# Design review: a nanobody against a DUF4440 domain-containing protein

Target, a DUF4440 domain-containing protein from Bacteroidota: MIRGEVWKTVRGINRHWAVTEDMDSLALLLHPDMVMVSPDSKEPIRGRKQIVESYRGYARYAQTVSLVEREPSVQLYHNNKTAVVTYLYDLVIKVPSGETQQYSGRDMYTLIFEGGRWVAVAQHYSSLP

Starting binder, a 118-residue nanobody (VHH): QVQLQESGGGLVQPGGSLRLSCAASGSTFSKFYFGWYRQVPGKERELVATITTSGGTSFADSARGRFTISRGNAKNTVYLQMNNLKPEDTAVYYCWSLHVESLFVHTWGQGTQVTVSS

In silico complex, binder last:
Amino acid sequence: MIRGEVWKTVRGINRHWAVTEDMDSLALLLHPDMVMVSPDSKEPIRGRKQIVESYRGYARYAQTVSLVEREPSVQLYHNNKTAVVTYLYDLVIKVPSGETQQYSGRDMYTLIFEGGRWVAVAQHYSSLP
Amino acid sequence: QVQLQESGGGLVQPGGSLRLSCAASGSTFSKFYFGWYRQVPGKERELVATITTSGGTSFADSARGRFTISRGNAKNTVYLQMNNLKPEDTAVYYCWSLHVESLFVHTWGQGTQVTVSS
């Protein structure tokens, strides 16, 4: 039940930027001070506002053809108030030229339970070797 | 991180041509999508042209047939050739890049002014 709620929150984040492109709903699942660590960038993106804008920039450039999450793991800590989530992903996008691009990677989220809901406080993603 | 430097803007008469350059440094050029956006004061930046790592291109309707985009590996530079310029092409032009693996981290250049005026 609790692990299922955490996983549903992470899938909700992914649905909001990749499927519905609903940045207002996406923002509700992110902590104001969230950080996102991405490949080939020395500096993380800091803050909910900046992270939402990065997803908005993606949505303006690319169309998500498919996003598949595989092998999810949910670890609970601190009396079930902190969660670490990992999963593998396969992503297919379409860029403005009409070309499709395929990505396989891994994602880690840290979430806290606060104000009656799960919110993401950190994310790290990278490509599979 | 990639750093982008635009050049080639200026004043041109209607019907004229300009070639904008965007020099990329600080990372591996071949791992980036590139594009050009433009902005008039009080409006959001709008996409003008893009080029993929494989050389696939796209253009805004307002640019199609008049502009071309290319990438030169030898100079780590992206080019926008603008022909038959019109007053409505007046804007600040920004080079833009996106690392193909990060997808959510994008970089802008400083901008170069293009003015098309009689």

The site combined an aromatic-rich surface (target W17, Y55, Y58, Y61, Y89, Y103 and Y125) with two loops, one around target D40 and the other around P96. The binder's CDR3 lay against the aromatics and the D40 loop, while CDR2 met target Y61, P96 and E99. Numbering runs sequentially along each chain and follows no antibody scheme.

All structures and outcomes here were predicted by computation, and none was checked by measurement.

## T52V, G56V and S102V

Predicted binding after T52V, G56V and S102V was far worse than that of the running best, then the starting design. Binder T52 in CDR2 had hydrogen-bonded to target E99, G56 had grazed target S97 and E99, and S102 in CDR3 had rested on target P39. The variant had no reliable pose. Losing two hydroxyls may have mattered, but the edits were not separated.

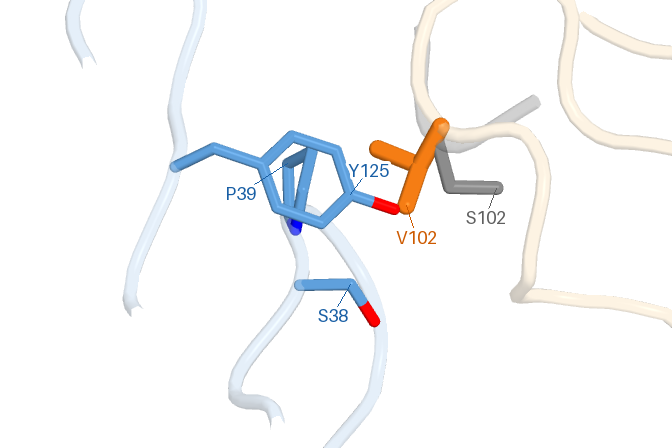
S102V overlaid on the earlier design's pose, with the old side chain gray, the new one orange, and target S38, P39 and Y125 blue. Dashes in these pictures mark polar contacts in a single prediction; the discussion ignores those that don't recur across predictions.

## T57P, S58T and V105I

The computed outcome for T57P, S58T and V105I was a loss against the running best. In CDR3, I105 made firmer contact than valine with target S38 and I45. In CDR2, T58 touched target S97 as well as P96, P57 made no lasting contact, and binder S54 lost its hydrogen bond to target E99. Proline may have distorted CDR2, outweighing the added packing.

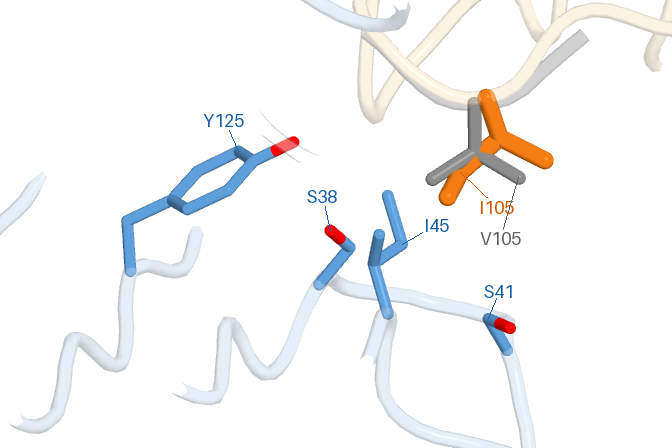
V105I beside target S38, S41, I45 and Y125.

## Y33R, T52L and G56S

Together, Y33R, T52L and G56S severely compromised predicted affinity. Binder Y33 in CDR1 had leaned on target Y61 and hydrogen-bonded to target Y103. Arginine removed that ring, leucine removed the hydroxyl facing target E99, and serine enlarged a marginal glycine. No dependable pose emerged to show which mattered.

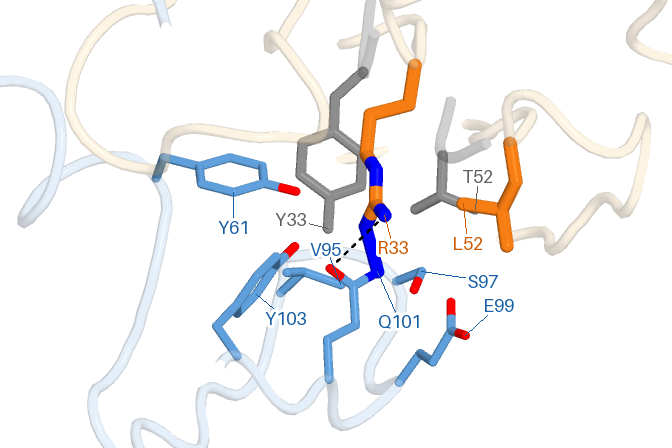
Y33R and T52L near target Y61, V95, E99 and Y103.

## H99S, E101R and H106N

The variant with H99S, E101R and H106N was predicted to bind far more tightly and became the running best. Binder E101 had placed a negative charge near the equally negative target D40, whereas R101 lay against D40 and formed a salt bridge. S99 gave up histidine's contacts with D40, and N106 replaced glancing contacts with a hydrogen bond to the backbone of target S54. Turning repulsion into attraction plausibly helped, although E101R was never tested alone.

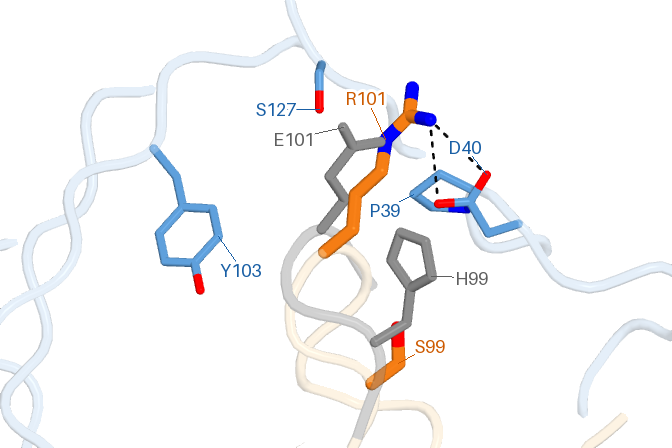
E101R and H99S with target P39, D40, Y103 and S127.

## S102N

Following S102N, the binder was expected to bind much less tightly than the running best. Serine had sat against target P39 and hydrogen-bonded to its backbone. Asparagine lost that bond and bonded to target S38 and Y125. The longer amide may have fitted poorly despite finding partners.

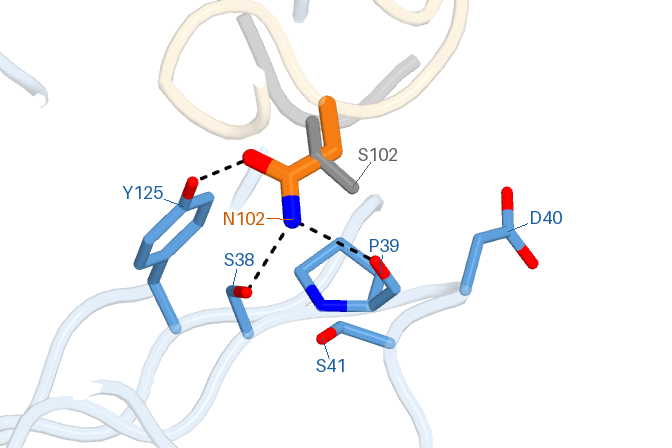
S102N among target S38, P39, D40 and Y125.

## V100F

Modelled binding after V100F was worse than that of the running best. This CDR3 position kept its backbone hydrogen bond to target Y103, and the new ring added contact with target Q101. The contacts did not explain the loss.

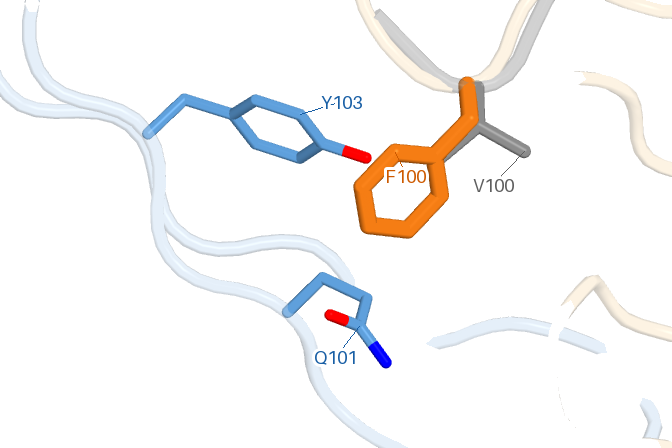
V100F beside target Q101 and Y103.

## S102F

The predicted outcome for S102F was a large loss against the running best, and the variant could not be placed with confidence. Phenylalanine lacked a hydroxyl for the backbone of target P39, and its ring was probably too bulky for the space beside target Y125.

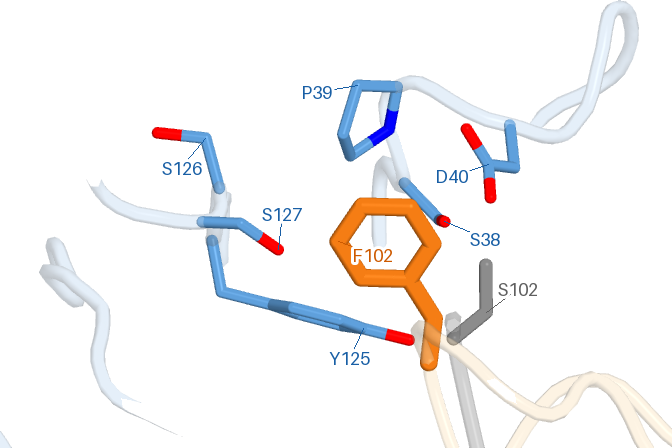
S102F near target P39, D40, Y125 and S127.

## N106H

Introduced alone, the reversion N106H weakened predicted affinity. Histidine contacted target S54 and G57, but the hydrogen bond moved from the backbone of target S54 to that of E53. The compact amide apparently suited this helix better, suggesting that H106N had contributed to the earlier gain.

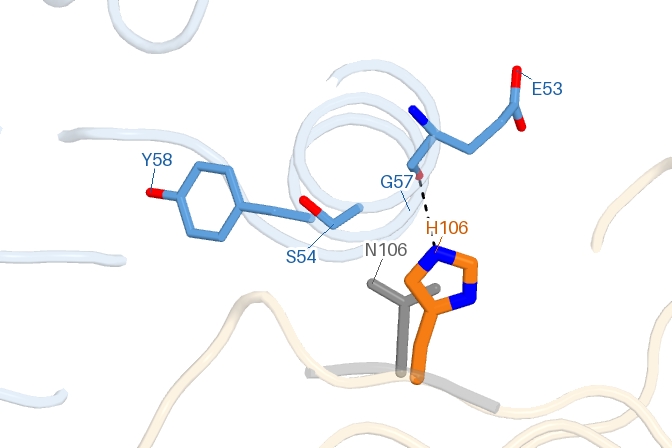
N106H with target E53, S54, G57 and Y58.

## S102G

The S102G variant was computed to be far looser than the running best and had no trustworthy pose. Glycine removed the side chain that had met target P39 and probably made CDR3 more flexible. Small size alone therefore seemed insufficient here.

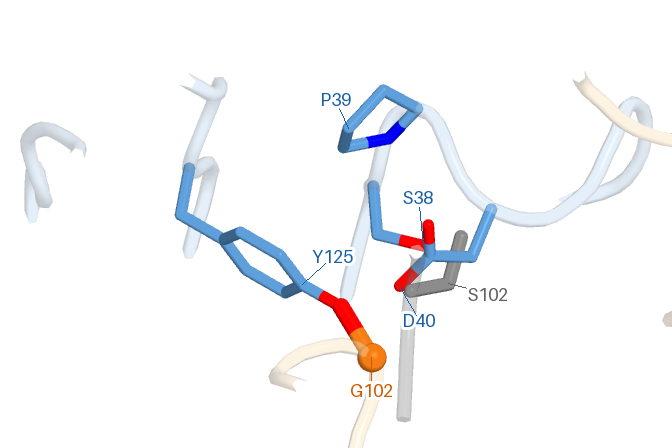
S102G beside target S38, P39, D40 and Y125.

## G56Y, S58T and S102G

Following G56Y, S58T and S102G, the binder was expected to bind much less tightly, and its pose was unresolved. The CDR2 edits added bulk near target P96, S97 and E99. S102G had already produced a large loss alone, so little could be learned about them.

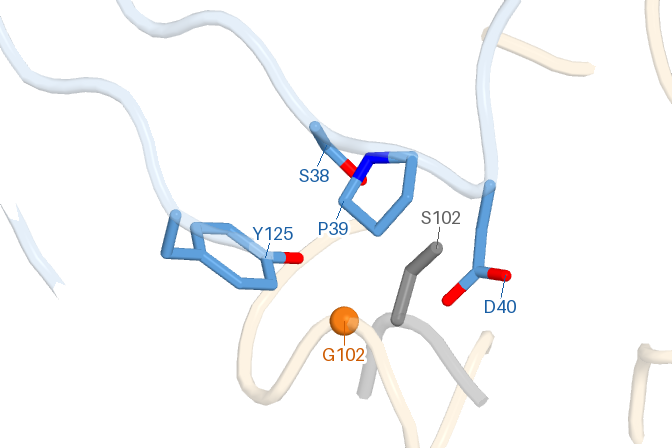
S102G in the combined variant, with target S38, P39, D40 and Y125.

## L98M

Predicted binding after L98M was better than that of the running best, and the edit was carried forward. Leucine in CDR3 had contacted target Y61, while methionine reached both Y58 and Y61. Its longer, flexible side chain probably fitted these rings more closely. Elsewhere, binder L47 and T50 gained contact with target P96, and binder N106 with target G57.

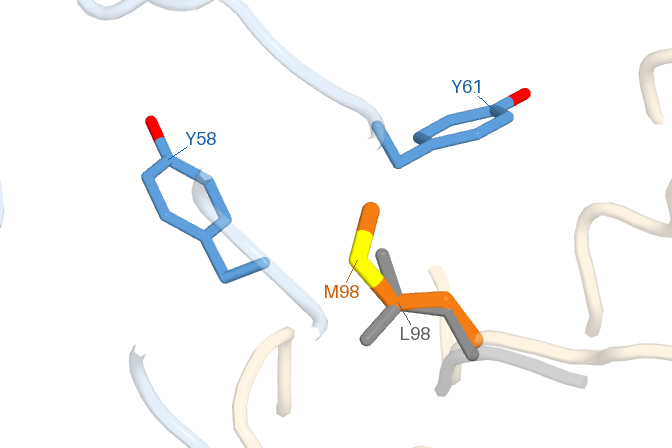
L98M beside target Y58 and Y61.

## S102N on the M98 background

The computed outcome for S102N was a loss against the new running best. This time asparagine kept the hydrogen bond to the backbone of target P39, bonded to S38 and Y125, and pressed against P39 and Y125. A missing P39 bond thus could not be the whole explanation, and crowding or the cost of burying an amide may have contributed.

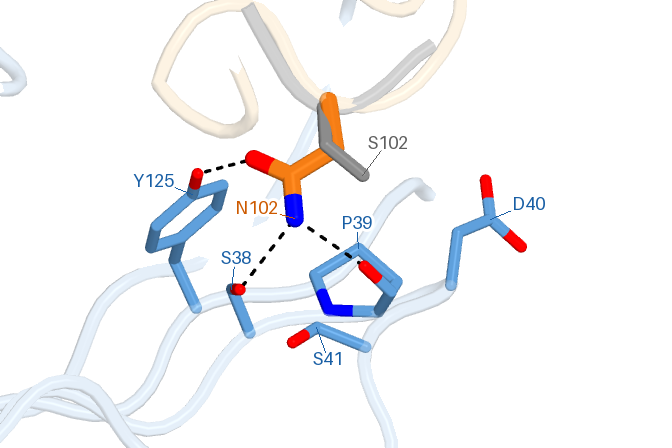
S102N with target S38, P39, S41 and Y125.

## Y33R, S54R and F104Q

Introduced into the binder, Y33R, S54R and F104Q sharply reduced predicted affinity, leaving no credible pose. Binder F104 had nestled among target W17, Y55, Y58 and Y125, binder Y33 had contacted target Y61 and V95, and binder S54 had hydrogen-bonded to target E99. Polar glutamine seemed a poor match for the aromatic pocket, but any of the edits could have been responsible.

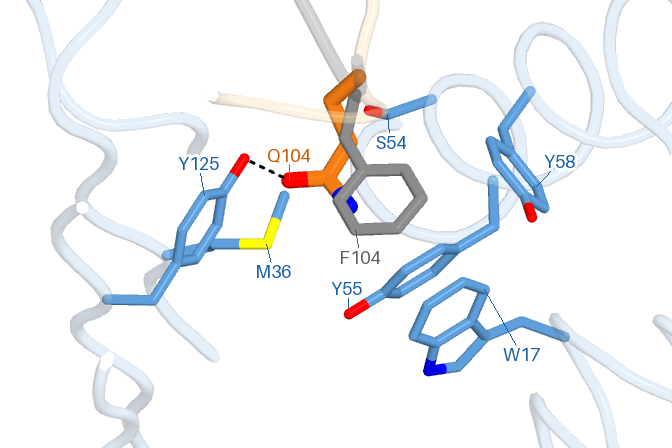
F104Q among target W17, M36, Y55, Y58 and Y125.

## G56R, W96Y and V100Y

The variant with G56R, W96Y and V100Y was modelled as far looser than the running best. Binder W96 had covered target G57 and Y61, V100 had bonded through its backbone to target Y103, and G56 had been peripheral. The smaller ring at 96 or the extra bulk at 56 and 100 may have hurt, but without a reliable pose the cause stayed open.

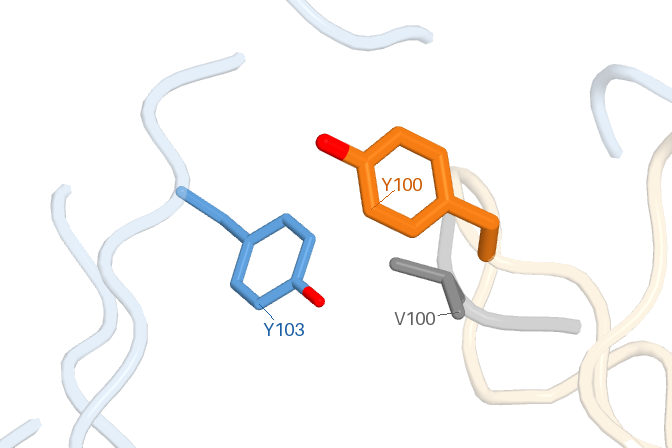
V100Y beside target Y103.

## L103K

Following L103K, the binder was expected to hold the target much less tightly. Leucine in CDR3 had lain against target Y58, I93 and Y103. Lysine left these for target W17, and binder W96 lost contact with target G57. A charge was probably unwelcome on this largely hydrophobic surface.

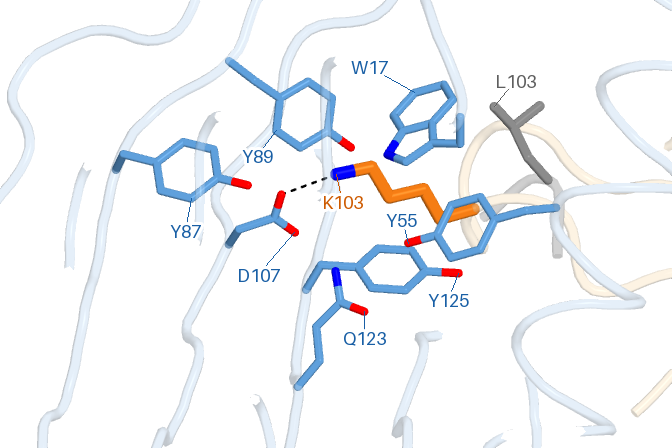
L103K, with the old binder overlaid on the new pose, near target W17, Y89, D107 and Y125.

## T28D, S58A and L103Y

Predicted binding after T28D, S58A and L103Y was better than that of the running best, and all three edits were kept. Binder Y103 contacted target Y58, Y89, L91, Y103 and Y125 and hydrogen-bonded to target Y89, giving up leucine's contact with I93. Binder D28 in CDR1 stayed off the interface, and A58 still met target P96.

Nearby, binder V100 gained contact with target Q101 and binder F104 with target M36, while binder W96 lost target G57. The backbone hydrogen bond to target Y125 passed from binder S102 to F104. Tyrosine, offering both a broad ring and a hydroxyl, was the likeliest source of the gain, though no variant isolated it.

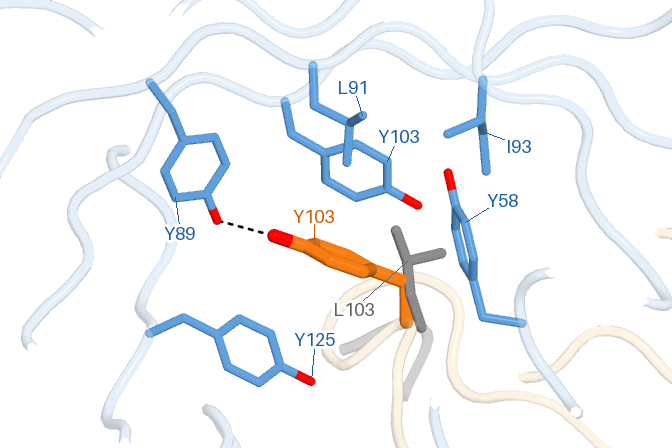
L103Y among target Y58, Y89, L91, I93, Y103 and Y125.

## The final design and what the predictions favored

The best design carried T28D, S58A, L98M, H99S, E101R, L103Y and H106N. It was predicted to bind far better than the start, with a confidently modelled interface.

Final sequence: QVQLQESGGGLVQPGGSLRLSCAASGSDFSKFYFGWYRQVPGKERELVATITTSGGTAFADSARGRFTISRGNAKNTVYLQMNNLKPEDTAVYYCWSMSVRSYFVNTWGQGTQVTVSS

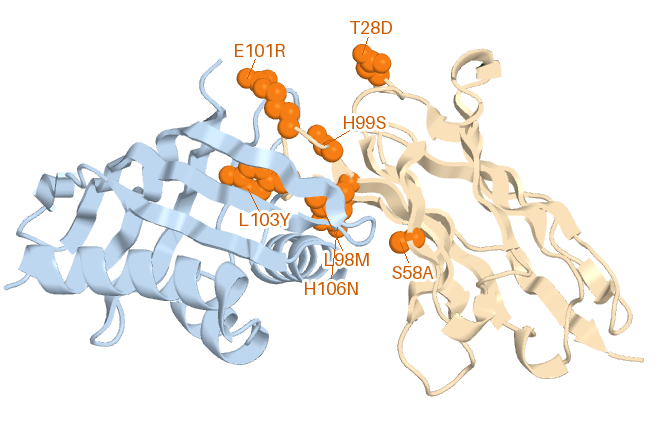
The whole final complex, with the target pale blue, the binder pale orange and side chains that differ from the start as orange spheres.

The predictions favored a CDR3 that filled the target's aromatic surface with large, uncharged side chains: binder W96, M98, Y103 and F104. Around them, they favored a positive charge at binder 101 facing target D40, serine at 102 against target P39, and asparagine at 106 bonding to the helix backbone. Binder Y33 on target Y61 and the hydroxyls of binder T52 and S54 at target E99 completed the interface, although these were only ever changed alongside other edits.

The predictions disfavored every replacement tried at binder 102, whether larger or smaller, as well as lysine at 103, histidine at 106 and an aromatic ring at 100. Added contacts alone were a poor guide, since several variants gained them and were still predicted to bind less well.